Researcher: The target is a DUF1330 domain-containing protein from Pelistega ratti: MAAYIVMHIEVSNPAQYEQYKVLSSLAMKAHDAKILVRGGEEIVLEGESLKRTVIMEFPSVKAAQSFYHSSQYRRARNVREGAAKVDMCIIQGI

The starting antibody Fv, numbered sequentially along each chain, is: VH: QVQLTESGPGLVAPSQSLSITCTVSGFSLTDKFVHWVRQPPGKGLEWLVVIIRKDQPTYNSALKSRLSISKDNSKSQVFLKMNSLQTDDTAMYYCARGVQLAYWGQGTTLTVSS VL: DIELTQSPATLSVTPGDSVSLSCRASQSVDTFLHWYQQKSHESPRLLIKYDDLPESGIPSRFSGSGSGTDFTLSINSVETEDFGMYFCQQSKFNPYTFGGGTKLEIK

Structure prediction before any mutation:
């Protein structure tokens, strides 16, 4: 069953955050991540904006964990340090 | 084929202001990074500014008070404005595209002289 | 500003030699270090991004290594078209800065 990484991101340093996206794109490609949403337009229906949203699909929770802890994504996370506030989780699909 | 072409006045007197234009083709300016970088004669490279489609421009903090960048998507052009020119602003001025400056124009020479 | 110190300033070699060009940062730039080539009368060309990731289309004889403060560009078996200037550049801190360059020239 597929699993999903859901991210909500408040970007404070846009130029630095874009450098993270270069490295995160390489990590996503290396780990069979399917990008479903990457900063798409938000239409707020209730409550407050979730800011920037990224949704990635993985074949399993284990695959999503392997991506997150990989050397490729660890390099990307280091590049992101200080450029954004990130809430990020893995969600099991049905 | 991606192309960037810089154009400017060539020669300007000290204390004046100028505009240097980067004209692009082979891609849409929408959501693309464009940098300005200069190179004084016989010297190294100095980064000036980047403009990103979604966010505010980021200026070299040492030069921010003299620089402004803008763009016109319908004309495929990016503009660099510089105030209070001095002789040490004499350089080749390049525009470049990409987060890591992967595509460069040929450059345009600016000479600041009386 | 982050100072990038490149050494040597000039490197004189014969085609076929293998060489290493050094870039030292005044403080850690983590993986935010890139390498450019600039041949005479040409614009700069991106070779290596993020210390060791080659740009598309770059010959395999070019490689990058290092991290933090000490970085190396290696050219295995220099070819005649490789002569020119080589610059490192950091993108961690504003302003982005370039090194002073290493001139690779024929002996």

Modeller: Every structure and outcome here is computed, and none is measured.

Researcher: The first trial combines H:I52L and H:V99A, in heavy-chain CDRs 2 and 3. What happens?

Modeller: It ranks far worse than the starting design, which remains the template, our running best. H:I52 rests on the target's P14, and H:V99 against E18, Q19 and V22. The variant has no reliable pose. Alanine may leave a gap, but either mutation could be responsible.

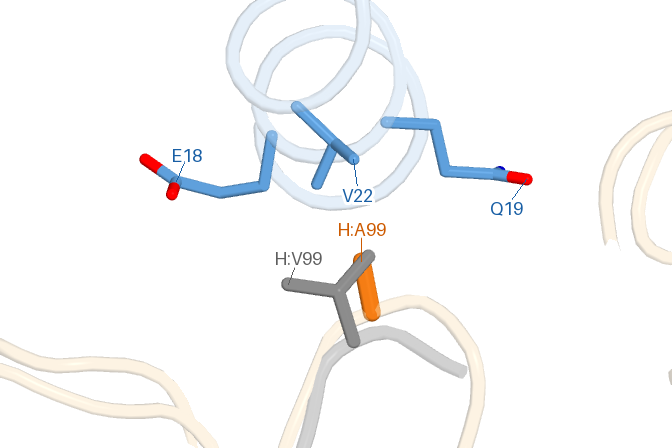
H:V99A beside E18, Q19 and V22, with old side chains gray, new ones orange and target residues blue. These views use one predicted model apiece and draw its polar contacts as dashes; only those that persist from model to model count as bonds in the text.

Researcher: What about L:F32T with L:H34T, both in CDR-L1?

Modeller: They are predicted to weaken binding. The L:F32 ring covers the target's Q16, Q19 and V79, while L:H34 only grazes Q19. Threonines may be too short here, though the variant's placement is too uncertain to tell.

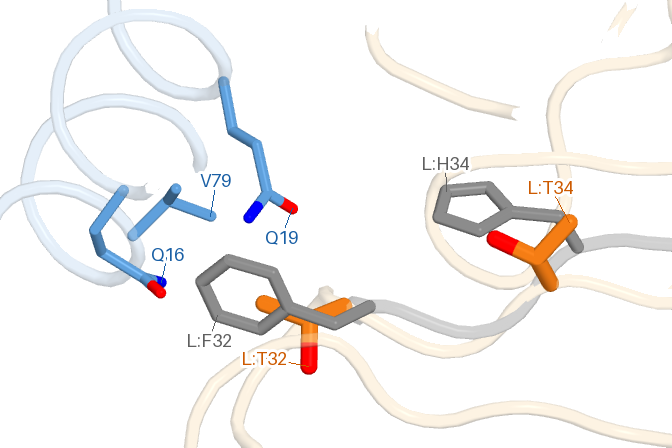
L:F32T and L:H34T with the target's Q16, Q19 and V79.

Researcher: And H:D55M with L:Y50T, in the second CDR of each chain?

Modeller: Expected affinity falls sharply, and no dependable pose emerges. H:D55 has no lasting contact, whereas L:Y50 lies against the target's V22 and L23, hydrogen-bonds to Q19 and makes a backbone hydrogen bond with R75. Losing that ring is the likelier cause.

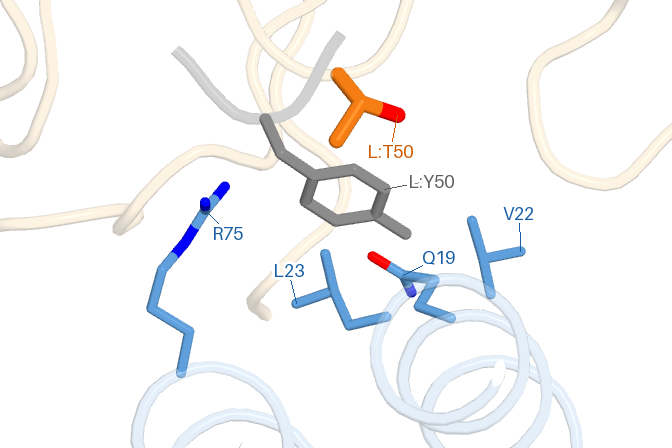
L:Y50T with the target's Q19, V22, L23 and R75.

Researcher: How does H:I52V fare alongside L:S91R, in CDR-L3?

Modeller: It ranks far worse, with no clear docking position. L:S91 holds the target's Q19 through backbone and side-chain hydrogen bonds. Arginine may crowd that spot, and valine has less reach toward P14 than isoleucine.

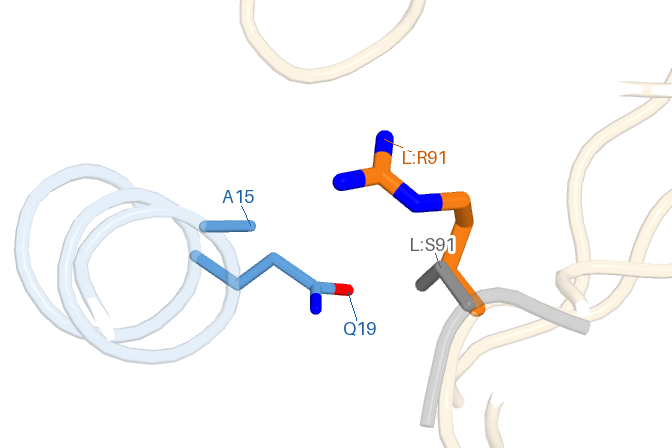
L:S91R with the target's A15 and Q19.

Researcher: Suppose CDR-L2 takes L:D51E and L:D52G.

Modeller: Binding is predicted to weaken greatly. L:D51 merely brushes the target's R75, but L:D52 forms a salt bridge with it. Glycine cannot supply that charge, a plausible explanation, although the variant's pose is unresolved.

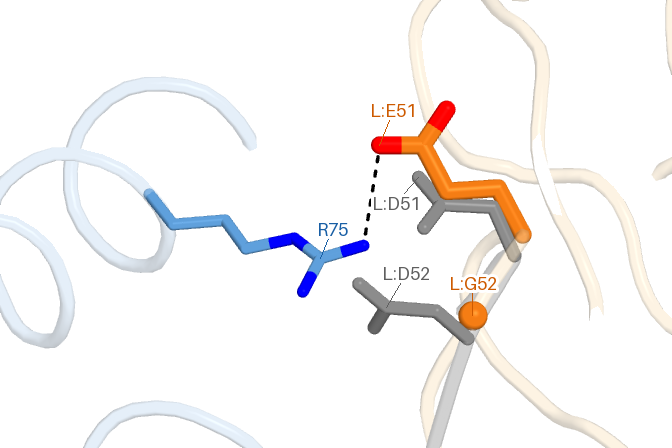
L:D51E and L:D52G with the target's R75.

Researcher: What comes of H:A102G, in CDR-H3, with L:F32L?

Modeller: This pair ranks better and becomes the template. Leucine keeps the packing on the target's V79 but gives up the ring's contacts with Q16 and Q19. Heavy position 102 makes no stable contact either way. Elsewhere, H:Q100 gains a hydrogen bond to Q19 as L:Y50 loses its own, and H:R53 approaches the similarly charged K21. The interface seems to resettle, but neither mutation can take sole credit.

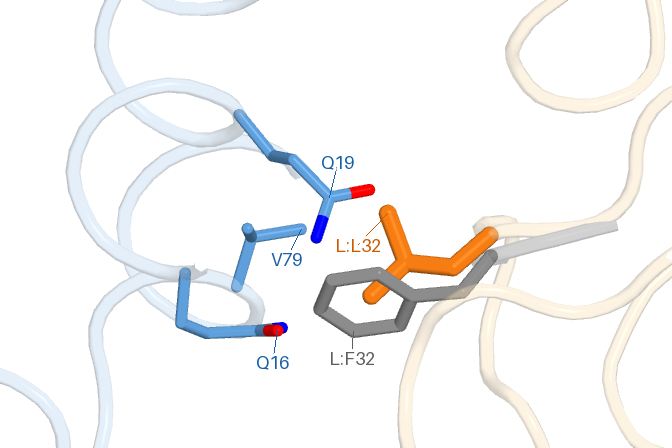
L:F32L with the target's Q16, Q19 and V79.

Researcher: On that template, what do L:D52T and L:S91R do?

Modeller: They are expected to reduce affinity severely, and leave no trustworthy pose. Threonine removes the charge that pairs with the target's R75, while arginine again replaces the small serine that bonds to Q19. Either could be enough.

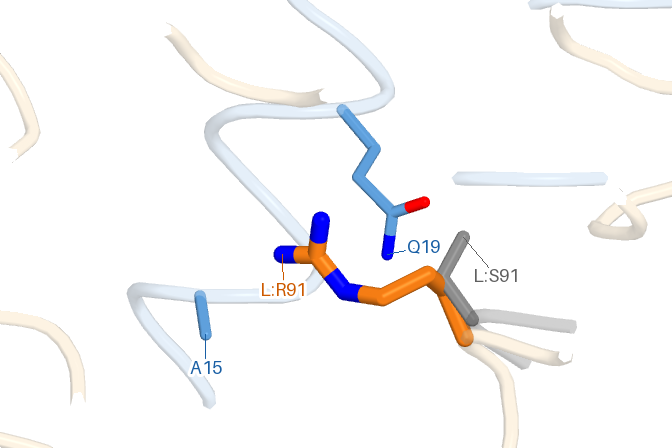
L:S91R beside the target's A15 and Q19.

Researcher: And L:S91F with L:Y96D, both in CDR-L3?

Modeller: The design ranks far worse and cannot be placed with confidence. Phenylalanine adds bulk and lacks serine's hydroxyl for the target's Q19. L:Y96 now only skims A15 and Q19, but a charge in its place might also disturb the loop.

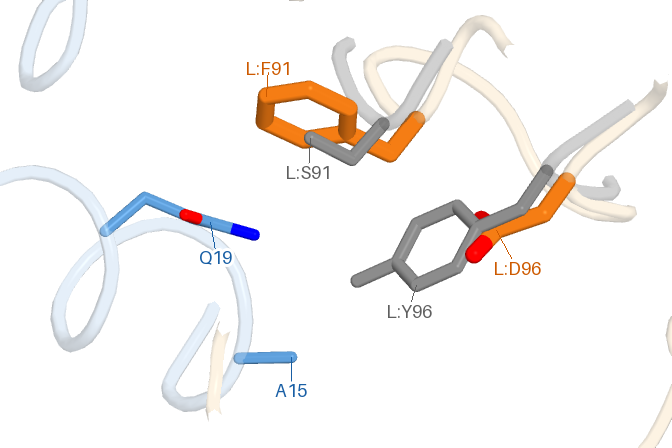
L:S91F and L:Y96D with the target's A15 and Q19.

Researcher: What if arginines go in, as H:V99R and L:Y50R?

Modeller: Predicted binding is much weaker, with no settled pose. Both original residues press on the target's V22, with L:Y50 also covering L23. Long, charged side chains probably suit this hydrophobic patch poorly.

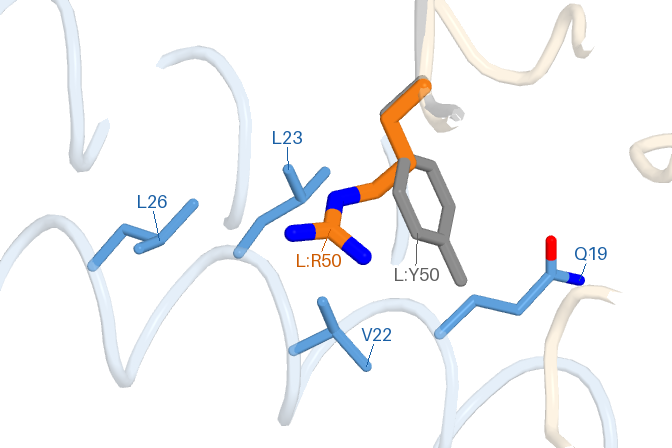
L:Y50R, overlaid on the earlier design's pose, with the target's Q19, V22, L23 and L26.

Researcher: Next is H:Q100E, in CDR-H3, with L:D30N, in CDR-L1.

Modeller: These are expected to enhance affinity greatly, and both join the template. Glutamate gives up glutamine's hydrogen bond to the target's Q19 and only grazes V22. Light position 30 brushes N78 before and after, while L:L32 gains packing on Q19. Moving a negative charge between loops may help, but the contacts do not explain so large a gain.

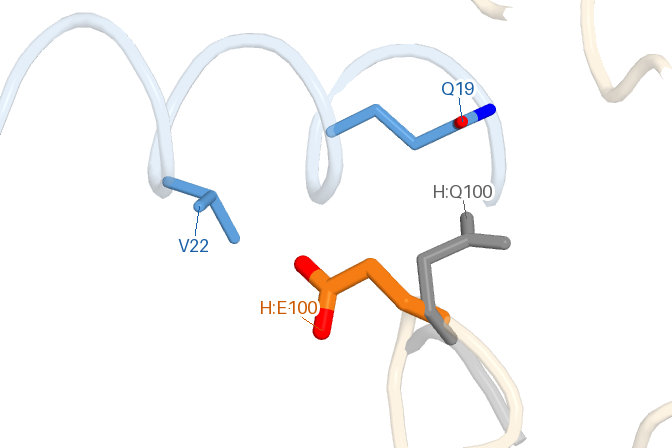
H:Q100E with the target's Q19 and V22.

Researcher: How about L:T31V, in CDR-L1, and L:L53I, in CDR-L2?

Modeller: The ranking is about level, so the template stays. Valine loses threonine's hydrogen bond to the target's R75 but still leans on it. Isoleucine, like leucine, just skirts L23, L26 and R75. That hydrogen bond looks dispensable.

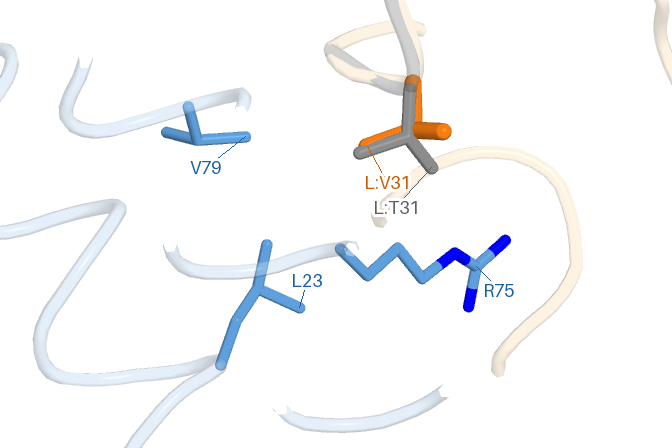
L:T31V with the target's L23, R75 and V79.

Researcher: And H:D55G with L:F93Y, in CDR-L3?

Modeller: That ranks worse. Neither position touches the target consistently, before or after. Yet H:I52 loses its packing on P14, while H:E100 settles onto V22. Glycine may loosen CDR-H2, which would make the effect indirect.

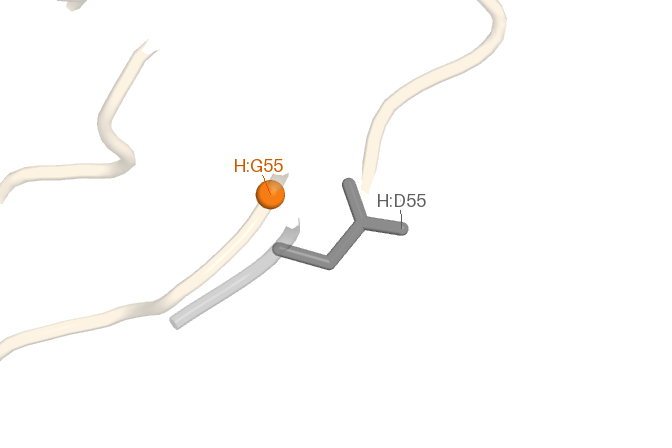
H:D55G, with no target residue near enough to be drawn.

Researcher: What is the outcome for L:T31Q with L:Y50A?

Modeller: They are predicted to weaken binding greatly. Glutamine preserves the hydrogen bond and packing with the target's R75, and adds V79. Alanine makes a backbone hydrogen bond to R75 but abandons tyrosine's packing on Q19, V22 and L23, and H:V99 slips off E18. The missing ring probably outweighs the additions.

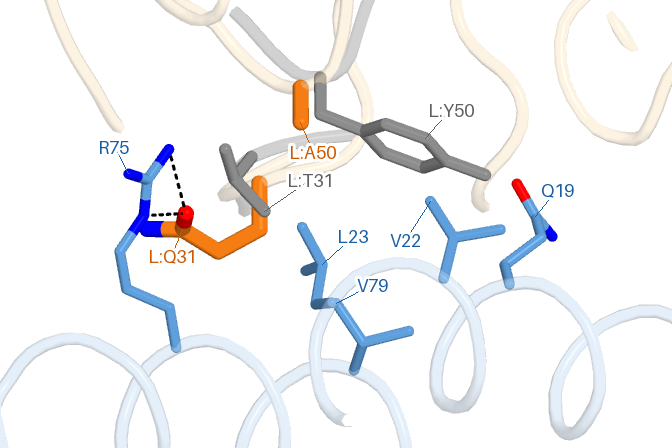
L:Y50A and L:T31Q with the target's Q19, V22, L23, R75 and V79.

Researcher: What about L:T31V again, this time with H:I52M?

Modeller: It ranks better, and the template takes both. Methionine keeps the contact with the target's P14 and extends to A15, and H:D55 now rests on P14 too. Valine again packs on R75 without the hydrogen bond. Since L:T31V was part of a neutral pair earlier, the longer, flexible methionine is the likelier contributor, though it is never tested alone.

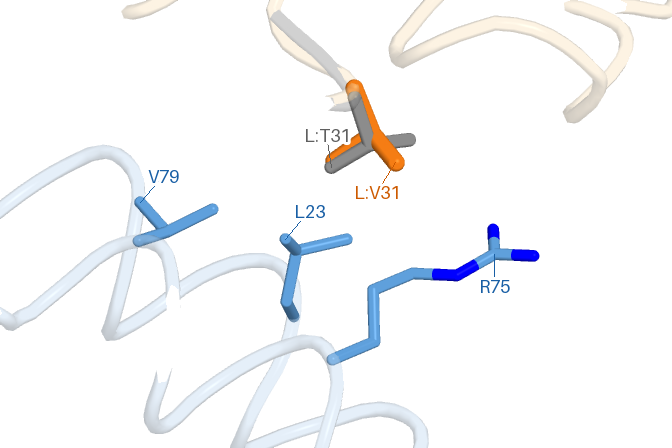
L:T31V beside the target's L23, R75 and V79.

Researcher: How do H:F33K, in CDR-H1, and H:R53Y, in CDR-H2, compare?

Modeller: Expected affinity drops steeply. H:F33 packs against the target's E18, and H:R53 forms a salt bridge with it. Lysine hardly reaches E18 despite its complementary charge, tyrosine makes no lasting contact, and H:M52 loses P14. Removing the like charge near K21 apparently cannot compensate.

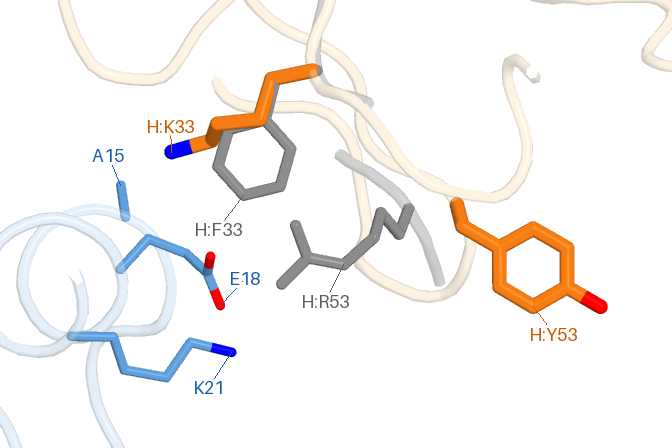
H:R53Y and H:F33K with the target's A15, E18 and K21.

Researcher: And L:Y50D together with L:S91G?

Modeller: They rank far worse, without a credible pose. Aspartate puts a charge where the ring meets the target's V22 and L23, and glycine removes the hydroxyl that bonds to Q19. Both changes plausibly hurt.

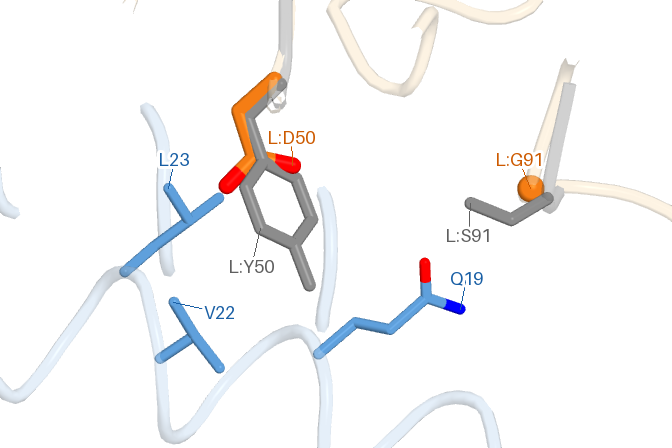
L:Y50D and L:S91G, overlaid on the earlier design's pose, with the target's Q19, V22 and L23.

Researcher: What if L:L32F restores the original ring, along with L:L53I?

Modeller: Binding is predicted to weaken markedly. Phenylalanine adds the target's Q16 to leucine's contacts with Q19 and V79, and isoleucine packs on L26, so lost packing is no obvious explanation. L:L53I appeared in the neutral pair, and L:F32L in an improvement, which suggests that leucine suits position 32 better despite touching less.

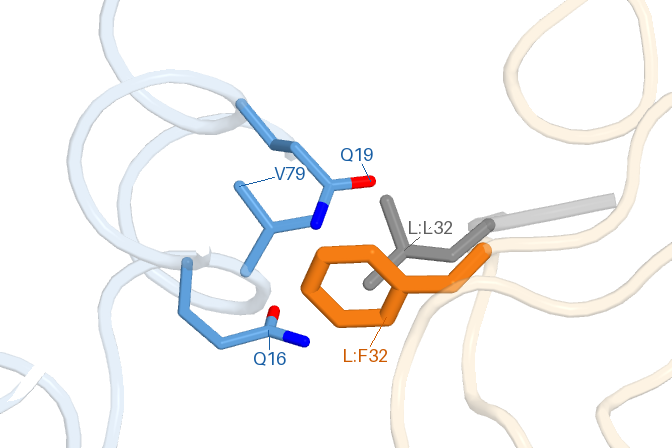
L:L32F with the target's Q16, Q19 and V79.

Researcher: And L:Y50L with L:L53G?

Modeller: This ranks far worse. Leucine keeps the target's L23 and makes a backbone hydrogen bond to R75, but loses tyrosine's packing on Q19 and V22. Glycine gives up light contacts with L23, L26 and R75. Hydrophobicity alone seems insufficient at position 50, though the glycine may share the blame.

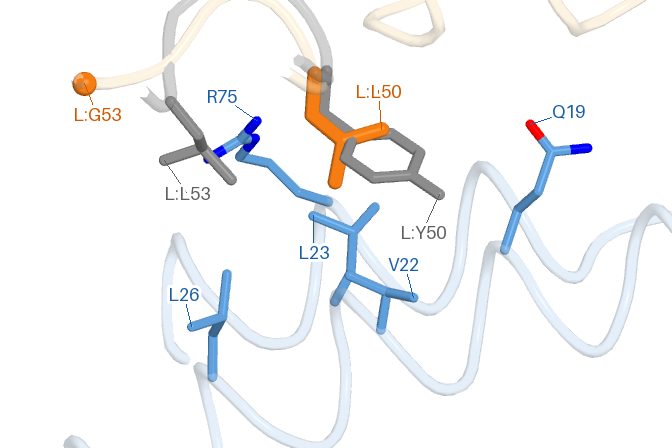
L:Y50L and L:L53G with the target's Q19, V22, L23, L26 and R75.

Researcher: Which design comes out best overall?

Modeller: The template carrying H:I52M, H:Q100E, H:A102G, L:D30N, L:T31V and L:F32L. It ranks far better than the start and has a confidently predicted interface: VH: QVQLTESGPGLVAPSQSLSITCTVSGFSLTDKFVHWVRQPPGKGLEWLVVIMRKDQPTYNSALKSRLSISKDNSKSQVFLKMNSLQTDDTAMYYCARGVELGYWGQGTTLTVSS VL: DIELTQSPATLSVTPGDSVSLSCRASQSVNVLLHWYQQKSHESPRLLIKYDDLPESGIPSRFSGSGSGTDFTLSINSVETEDFGMYFCQQSKFNPYTFGGGTKLEIK

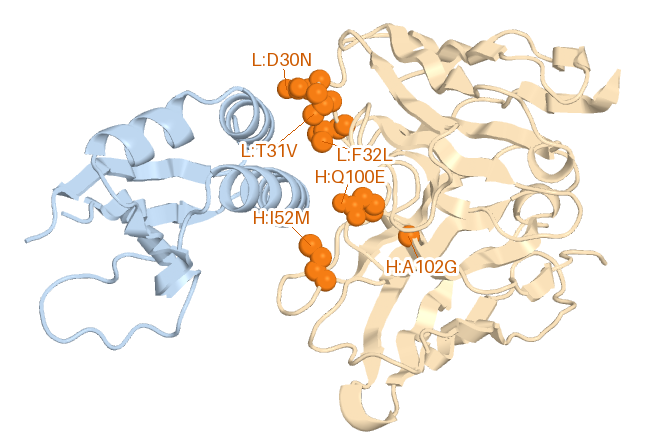
The final complex, with the target pale blue, the binder pale orange and side chains that differ from the start as orange spheres.

Researcher: So what does this target want from a binder?

Modeller: The predictions favor close packing on its helical surface, supported by well-placed polar groups. Around the target's Q19, V22 and L23, they favor the broad ring of L:Y50, a compact hydrophobe at H:V99, and the small, hydrogen-bonding L:S91. Its charged residues get opposite charges and packing partners: H:R53 and H:F33 for E18, L:D52 and L:V31 for R75. Flexible aliphatic side chains suit the flanks, with H:M52 on P14 and A15, and L:L32 on Q19 and V79. H:E100 and L:N30 are favored together, for unclear reasons.

They argue against replacing L:Y50, enlarging or removing the L:S91 side chain, breaking either salt bridge, or restoring phenylalanine at light position 32. Because the mutations come in pairs, each single-position preference remains an inference.